# Nanobody substitutions against a Clostridium polymer-forming cytoskeletal protein

The target was a polymer-forming cytoskeletal protein from Clostridium sp.

Target sequence: MENKSDMKISGSGSISSGVYNDIKISGSGGILGDVDCNDIKISGSASCKGEIKANNLKVSGSSSFYKDVEVKEFLKIM

Starting nanobody, numbered sequentially along the chain: QVQLQESGGGLVQAGGSLRLSCAASGRTFSINSMGWFRQAPGKEREFVATVILSNDYTVYADFVKGRFTLSRDNAKNMVYLQMNSLKPEDTAVYYCGALERLIISFRPKRYDYWGQGTQVTVSS

The predicted pose of the binder on its target:
Amino acid sequence: MENKSDMKISGSGSISSGVYNDIKISGSGGILGDVDCNDIKISGSASCKGEIKANNLKVSGSSSFYKDVEVKEFLKIM
Amino acid sequence: QVQLQESGGGLVQAGGSLRLSCAASGRTFSINSMGWFRQAPGKEREFVATVILSNDYTVYADFVKGRFTLSRDNAKNMVYLQMNSLKPEDTAVYYCGALERLIISFRPKRYDYWGQGTQVTVSS
């Protein structure tokens, strides 16, 4: 079993570069560096300054991507 | 295989406008996004604008926001770049690129397909 952390931001906060299991951002959040994760869900305003590698990505809000985004299975950007 | 063909380039005076078109043909169902890049003499190819085809999410380089607008016609597999308020520094060959492997990229080397380019020349 992998020991990957889930990350959840409600309100204001940021996520450092790293390898995560699931990432959930509600409110105003930031991804400050490169992330590798399983699922990422952004429902709010997020600034993603690093490269994103994910199996699934859902975005329902205003988000900015400043680096490459690779999604292996499912992408939904609303 | 995907083929991309740009058109709409030309000579225009500063302050003028041009509309570039990019037609995609072939196996276009596999393409996640299409974008515009430009290359001036002596410079590397640089990002201008891109769109994710599934939902029209559009990103512009900082230097062209407000002057250029990317749009598209799904029925015709066409992307357009409306360029207004052109300046001499916008002079470059403009290339249409397409991504098959990635969802979005700002780096030319990550693009899977390229057109042959269309020259835009802005005179003062």

All structures and binding outcomes below came from computed predictions, not measurements.

## Trial 1: F106P

Bearing the F106P substitution, the binder was predicted to bind less strongly than the starting design. Proline removed an aromatic side chain and a backbone NH from CDR3. Neither design could be placed reliably on the target, so contacts could not explain the difference.

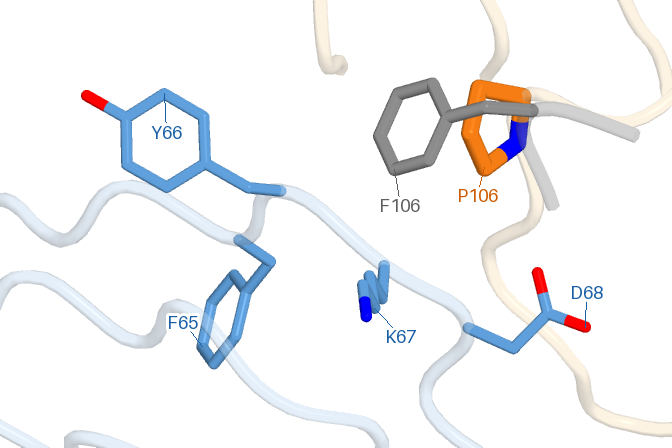
F106P near the target's Phe65, Tyr66, Lys67 and Asp68, with the old side chain gray, the new one orange and target residues blue. Throughout, dashed lines are the polar contacts of just the one model drawn; only those that persist from model to model count as bonds in the text.

## Trial 2: L102P

Once L102P was introduced into the starting design, the predicted interaction weakened. Proline restricts the backbone and cannot donate a backbone hydrogen bond, either of which might have mattered in CDR3, but the binding geometry remained uncertain.

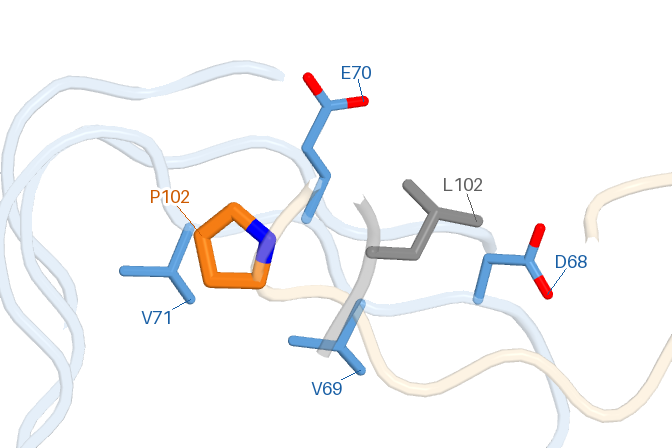
L102P beside target residues Asp68, Val69, Glu70 and Val71.

## Trial 3: I104V

For I104V, also in CDR3, predicted binding worsened. Valine kept the branched shape of isoleucine with one carbon fewer. Again there was no dependable model of the complex to interpret, and the starting design remained the current lead.

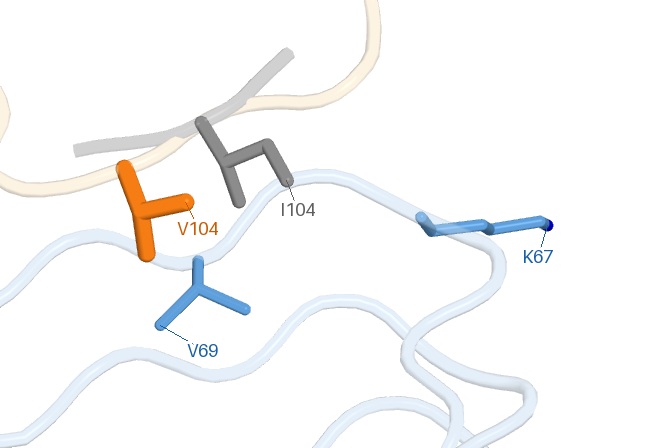
I104V with the target's Lys67 and Val69.

## Trial 4: F106R

With F106R, predicted binding improved relative to the current lead, and a credible complex emerged. The binder's Arg106 hydrogen-bonded to the backbone of the target's Phe65 and Tyr66 and rested against Tyr66. Arginine offers hydrogen-bond donors that phenylalanine and proline side chains lack, which may have helped anchor CDR3. F106R was carried forward.

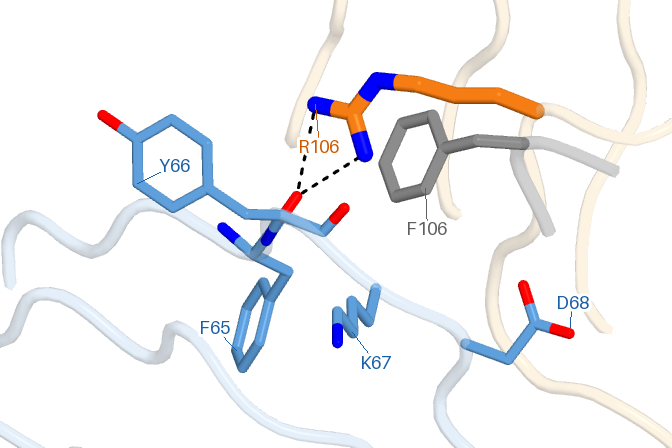
F106R alongside target residues Phe65, Tyr66, Lys67 and Asp68.

## Trial 5: S105K

The S105K substitution severely compromised predicted affinity. In the current lead, Ser105 of CDR3 hydrogen-bonded to the target's Asp68; with lysine, the binder no longer had a well-defined placement. Although lysine could in principle pair with aspartate, it was probably too long to replace a short hydroxyl contact.

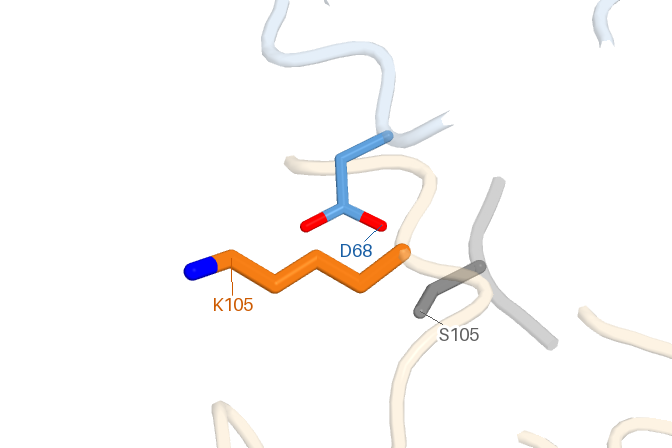
S105K next to the target's Asp68.

## Trial 6: Y57T

Carrying Y57T in CDR2, the binder was predicted to bind about as strongly as the current lead. Tyr57 had lain against the target's Ser64 and Phe65 and hydrogen-bonded to the Phe65 backbone. The binder shifted, and Thr57 met target Ile77 instead.

The binder's Asn55 gained a hydrogen bond to the backbone of target Leu75, and its Leu102 and Ile104 settled against that leucine, while Ile104 left target Val69. These gains and losses apparently balanced, and the substitution was not kept.

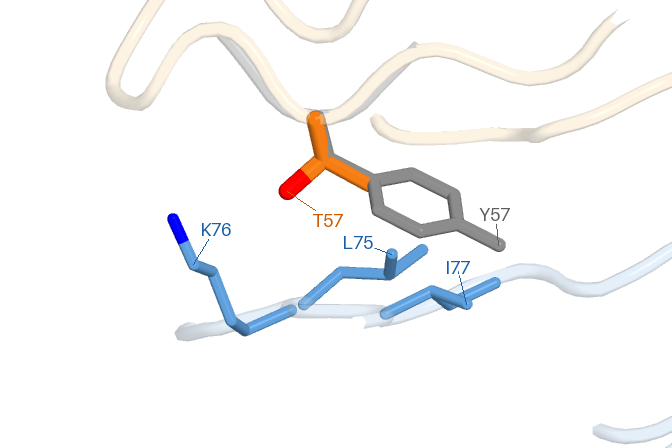
Y57T near target Leu75, Lys76 and Ile77, with the old binder laid onto the new pose.

## Trial 7: Y57F

Once Y57F was introduced, the modelled interaction weakened and the binder's position became uncertain. Phenylalanine kept the ring but lacked the hydroxyl, the likely source of the hydrogen bond to the target's Phe65 backbone. A ring alone seemed insufficient here, whereas the smaller threonine had found other contacts.

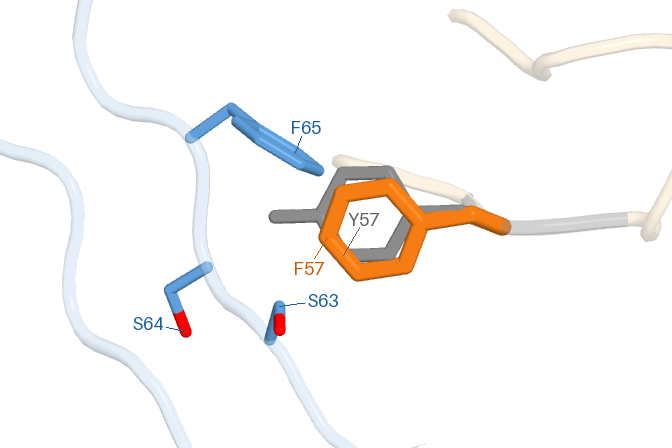
Y57F near target Ser63, Ser64 and Phe65, with the variant laid onto the earlier design's pose.

## Trial 8: S105T

In the case of S105T, predicted binding improved. Thr105 retained the hydrogen bond that serine had made to the target's Asp68. The contacts did not account for the gain, though threonine's branching may have steadied the loop and its hydroxyl. The current lead now carried F106R and S105T.

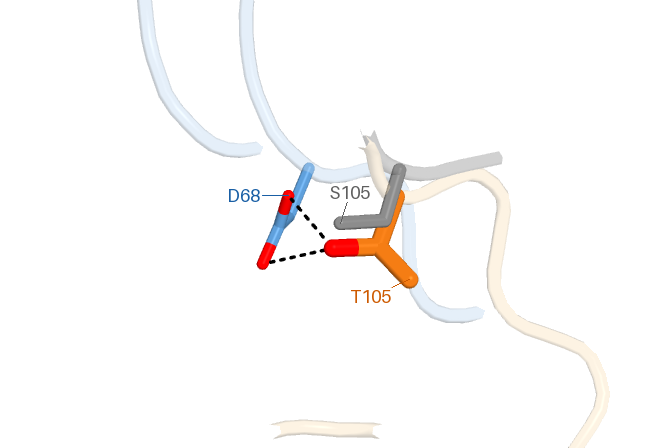
S105T with the target's Asp68.

## Trial 9: Y57T

When Y57T was tried on this new background, predicted binding stayed about level with the current lead. Tyr57 had contacted the target's Phe65 and Ile77; Thr57 lay against Lys76 and Ile77 and hydrogen-bonded to the Ile77 backbone.

The binder's Asn55 again bonded to the target's Leu75 backbone, Ile103 reached target Asp68, and Ile104 exchanged target Val69 for Leu75. Arg106, however, lost its hold on target Tyr66. This looked like another even trade, and it was not retained.

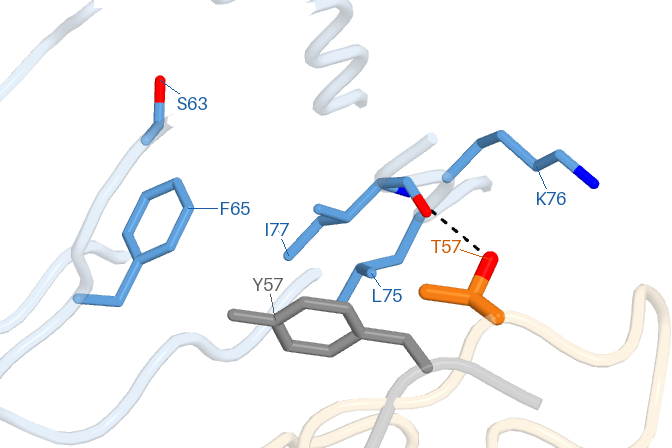
Y57T among target residues Ser63, Phe65, Leu75, Lys76 and Ile77.

## Trial 10: L102I

The L102I substitution left predicted affinity essentially intact. Like leucine, Ile102 formed a backbone-to-backbone hydrogen bond with the target's Val71 and nestled against Val71 and Leu75, so either isomer seemed to suit this hydrophobic patch. The binder's Asn55 gained a bond to the Leu75 backbone without evident benefit. The current lead stood.

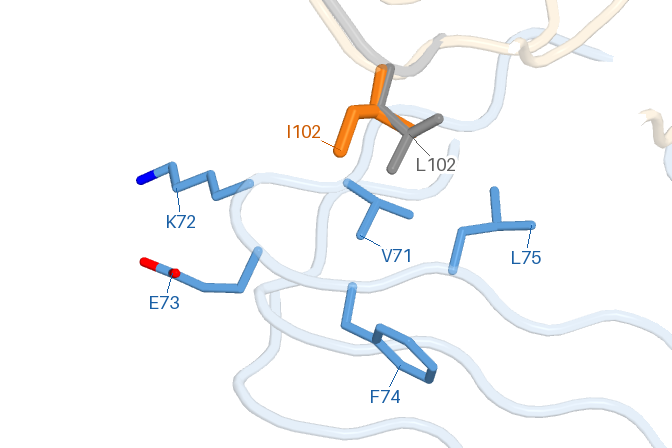
L102I beside the target stretch from Val71 to Leu75.

## Trial 11: R101K

Bearing R101K in CDR3, the binder was expected to bind with little change in strength. Lys101 reproduced the salt bridge between Arg101 and the target's Glu70, suggesting that either long, positive side chain could serve. The current lead kept arginine.

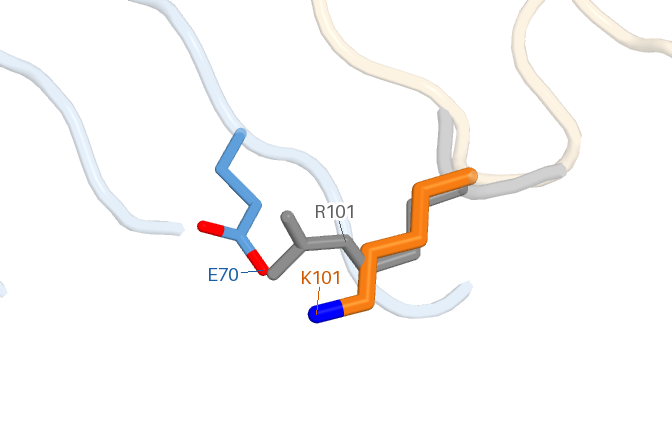
R101K with the target's Glu70.

## Trial 12: N55Y and L102S

Once N55Y and L102S were introduced together, the predicted interaction weakened sharply. In CDR2, Asn55 had only grazed target residues Leu75 to Ile77, whereas Tyr55 hydrogen-bonded to the Glu73 backbone and leaned on Phe74 and Leu75. Ser102 kept the backbone bond with target Val71 but lost leucine's hydrophobic contacts with Val71 and Leu75.

The binder's Tyr57 picked up Leu75, but Ile52 lost it, and Arg110 lost a salt bridge to target Glu70. Reduced hydrophobic packing was a plausible cause, though the effects of the two substitutions could not be separated. Neither was kept.

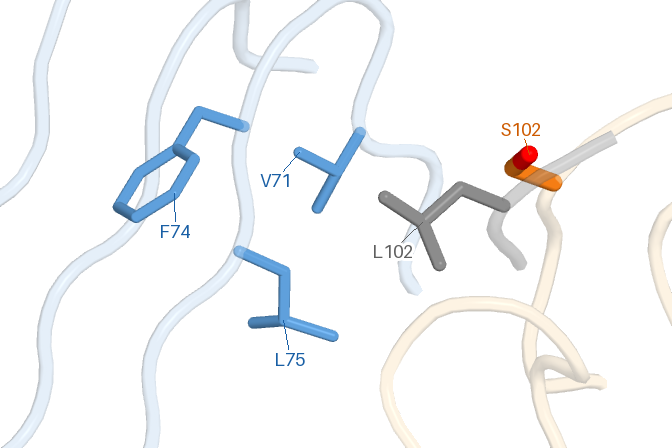
L102S near the target's Val71, Phe74 and Leu75.

## Trial 13: Y57T and L102I

For Y57T combined with L102I, predicted binding improved greatly. Thr57 traded tyrosine's contacts with the target's Phe65 and Ile77 for contacts with Lys76 and Ile77, including a hydrogen bond to the Ile77 backbone. Ile102 kept the backbone bond and packing with target Val71, but touched Glu73 in place of Leu75.

The binder's Asn55 bonded to the Leu75 backbone, lay against target Lys76 and hydrogen-bonded to it through its own backbone. Ile104 gave up its packing against target Val69, and Arg106 let go of Tyr66.

Each substitution alone had been neutral on the same background, so the gain belonged to the pair. Together they may have let CDR2 and CDR3 seat well at the same time. Both joined the current lead.

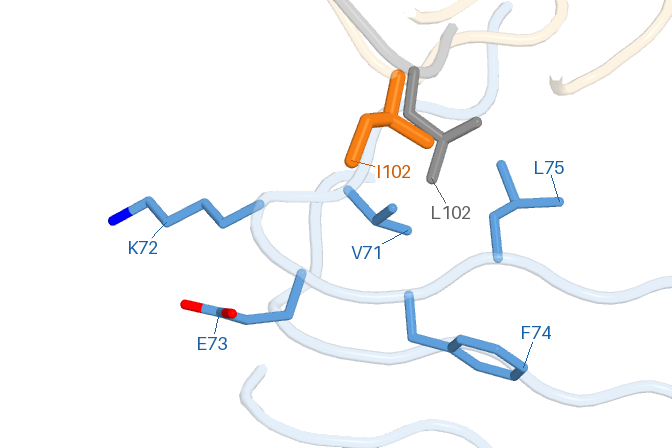
L102I with target residues Val71, Lys72, Glu73, Phe74 and Leu75.

## Trial 14: T57D

With T57D, predicted binding deteriorated markedly relative to the current lead. Asp57 kept threonine's contacts with the target's Lys76 and Ile77, including the hydrogen bond, and added a salt bridge to Lys76. Yet the binder's Ile52 lost target Leu75, Ile102 lost Glu73, and Asn55 lost its backbone bond to Lys76. The salt bridge may not have repaid the cost of placing a charge against hydrophobic Ile77 and disturbing nearby packing. Threonine stayed.

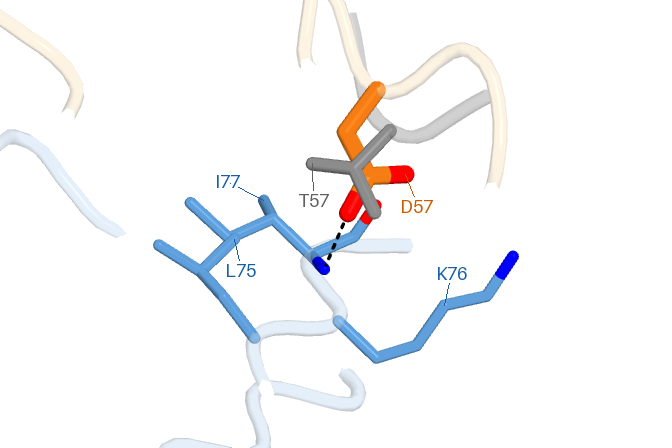
T57D beside the target's Leu75, Lys76 and Ile77.

## Trial 15: I102Q

The I102Q substitution greatly reduced predicted affinity. Gln102 preserved the backbone pairing with target Val71, added hydrogen bonds to the Val71 and Glu73 backbones, and touched Leu75. However, isoleucine's packing against Val71 and Glu73 disappeared, as did the Asn55 backbone bond and Thr57 contact with target Lys76. Extra hydrogen bonds apparently could not replace a branched hydrophobic side chain here, and isoleucine was retained.

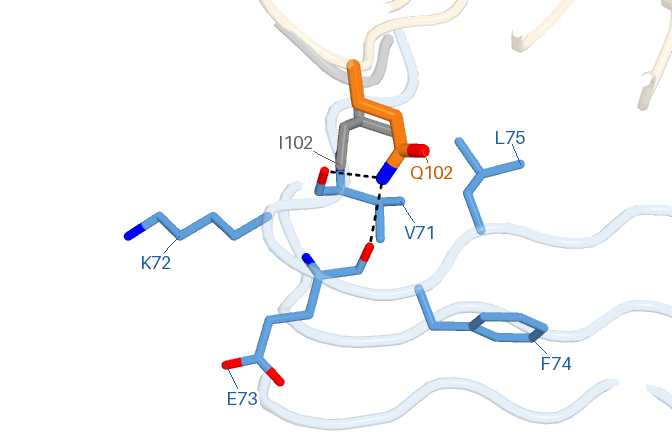
I102Q along the target segment from Val71 to Leu75.

## Trial 16: R110K

With R110K in CDR3, the binder was predicted to bind about as strongly as before. Lys110 maintained arginine's salt bridge to the target's Asp68. The binder's Asn55 lost its backbone bond to target Lys76, and Arg101 no longer lay against Glu70, so neither contact appeared essential. The current lead was unchanged.

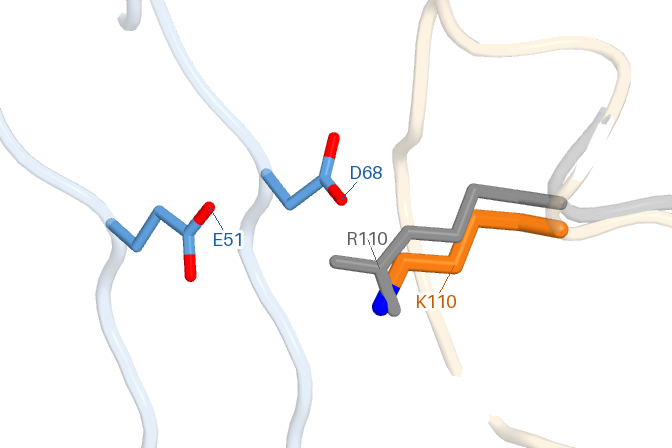
R110K near the target's Glu51 and Asp68.

## Trial 17: R110Q

Once R110Q was introduced, the modelled interaction persisted largely unaltered. Neutral Gln110 replaced the salt bridge to target Asp68 with a hydrogen bond. A polar partner seemed sufficient, perhaps because the binder's Arg107 also paired with Asp68 in the current lead. Arg110 remained.

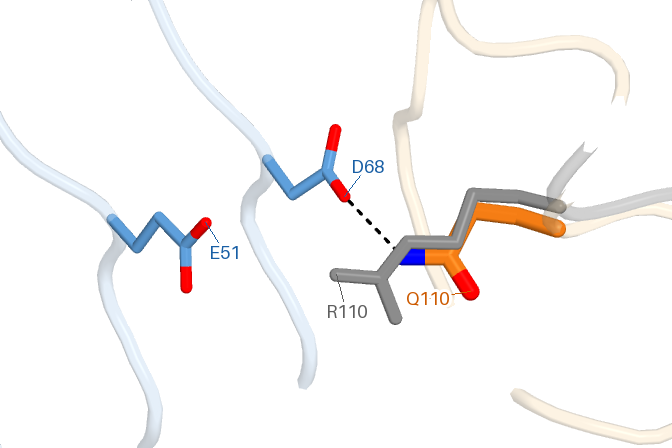
R110Q with target residues Glu51 and Asp68.

## Trial 18: T105V

For T105V, predicted binding worsened substantially. Thr105 had both hydrogen-bonded to and rested against the target's Asp68, which Val105 hardly reached. The backbone of the binder's Arg106 gained a bond to Asp68, but Ile52, Arg101 and Ile103 lost packing against target Leu75, Glu70 and Asp68, respectively. Because valine closely matches threonine in shape, the result pointed to the missing hydroxyl. Threonine was kept.

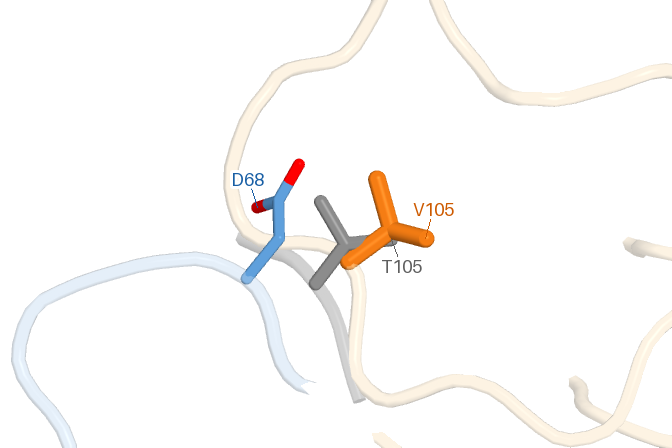
T105V next to the target's Asp68.

## Trial 19: I52E and I103T

With I52E and I103T together, predicted binding fell far below that of the current lead. Glu52 in CDR2 still touched the target's Leu75, but now set a charge against a hydrophobic side chain. In CDR3, Ile103 had lain against target Asp68 and Glu70, whereas Thr103 only brushed Val69 and Glu70.

The binder's Thr57 lost its contact with target Lys76 and its bond to Ile77. Asn55 exchanged its backbone bond to Lys76 for a bond to the Ile77 backbone, and Arg106 regained target Tyr66. Both substitutions removed hydrophobic surface, so either or both could have been responsible. Neither was carried forward.

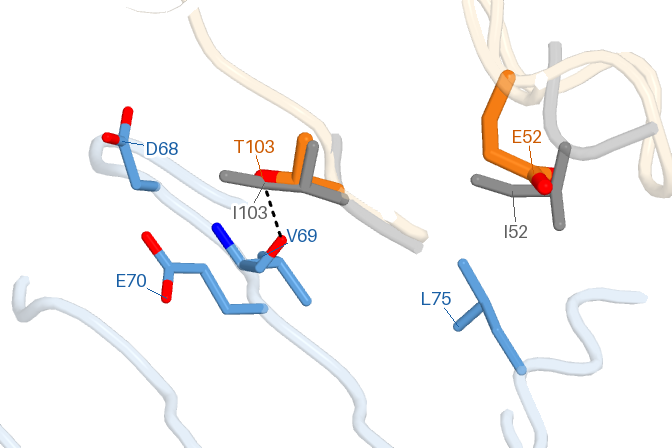
I52E and I103T near target residues Asp68, Val69, Glu70 and Leu75.

## The resulting design

The best design overall came from trial 13 and carried Y57T, L102I, S105T and F106R. It was predicted to bind far better than the starting nanobody, through a confidently modelled interface.

Final sequence: QVQLQESGGGLVQAGGSLRLSCAASGRTFSINSMGWFRQAPGKEREFVATVILSNDTTVYADFVKGRFTLSRDNAKNMVYLQMNSLKPEDTAVYYCGALERIIITRRPKRYDYWGQGTQVTVSS

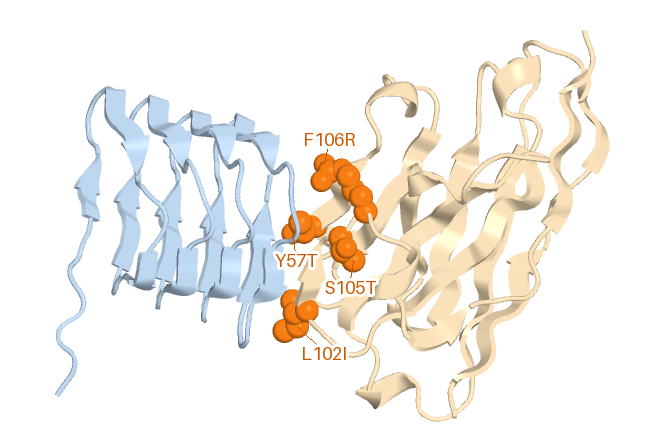
The whole final complex, with the target pale blue, the binder pale orange and side chains that differ from the start as orange spheres.

## What this target wants from a binder

The predictions favored a CDR3 running along a target strand, with the backbones of the binder's Ile102 and Ile104 bonded to target Val71 and Val69. Branched hydrophobic side chains accompanied this pairing: Ile102 against Val71 and Glu73, Ile103 against Asp68 and Glu70, and Ile104, together with Ile52 of CDR2, against Leu75.

The target's acidic residues called for polar partners. Asp68 favored a short hydroxyl side chain at binder position 105, preferably threonine. It also paired with Arg107 and Arg110, although lysine or glutamine served equally at 110. Glu70 accepted arginine or lysine at 101. At 106, arginine was preferred and bonded to the target's Phe65 backbone.

In CDR2, the predictions favored small, neutral polar residues, Asn55 and Thr57, along target Leu75 to Ile77. Thr57 helped only in combination with Ile102.

The predictions disfavored proline at 102 or 106, valine at 104, lysine or valine at 105, glutamine at 102, and phenylalanine or aspartate at 57. N55Y with L102S and I52E with I103T were also unfavorable, though tested only as pairs. Added hydrogen bonds or salt bridges brought no predicted benefit when hydrophobic packing was lost with them.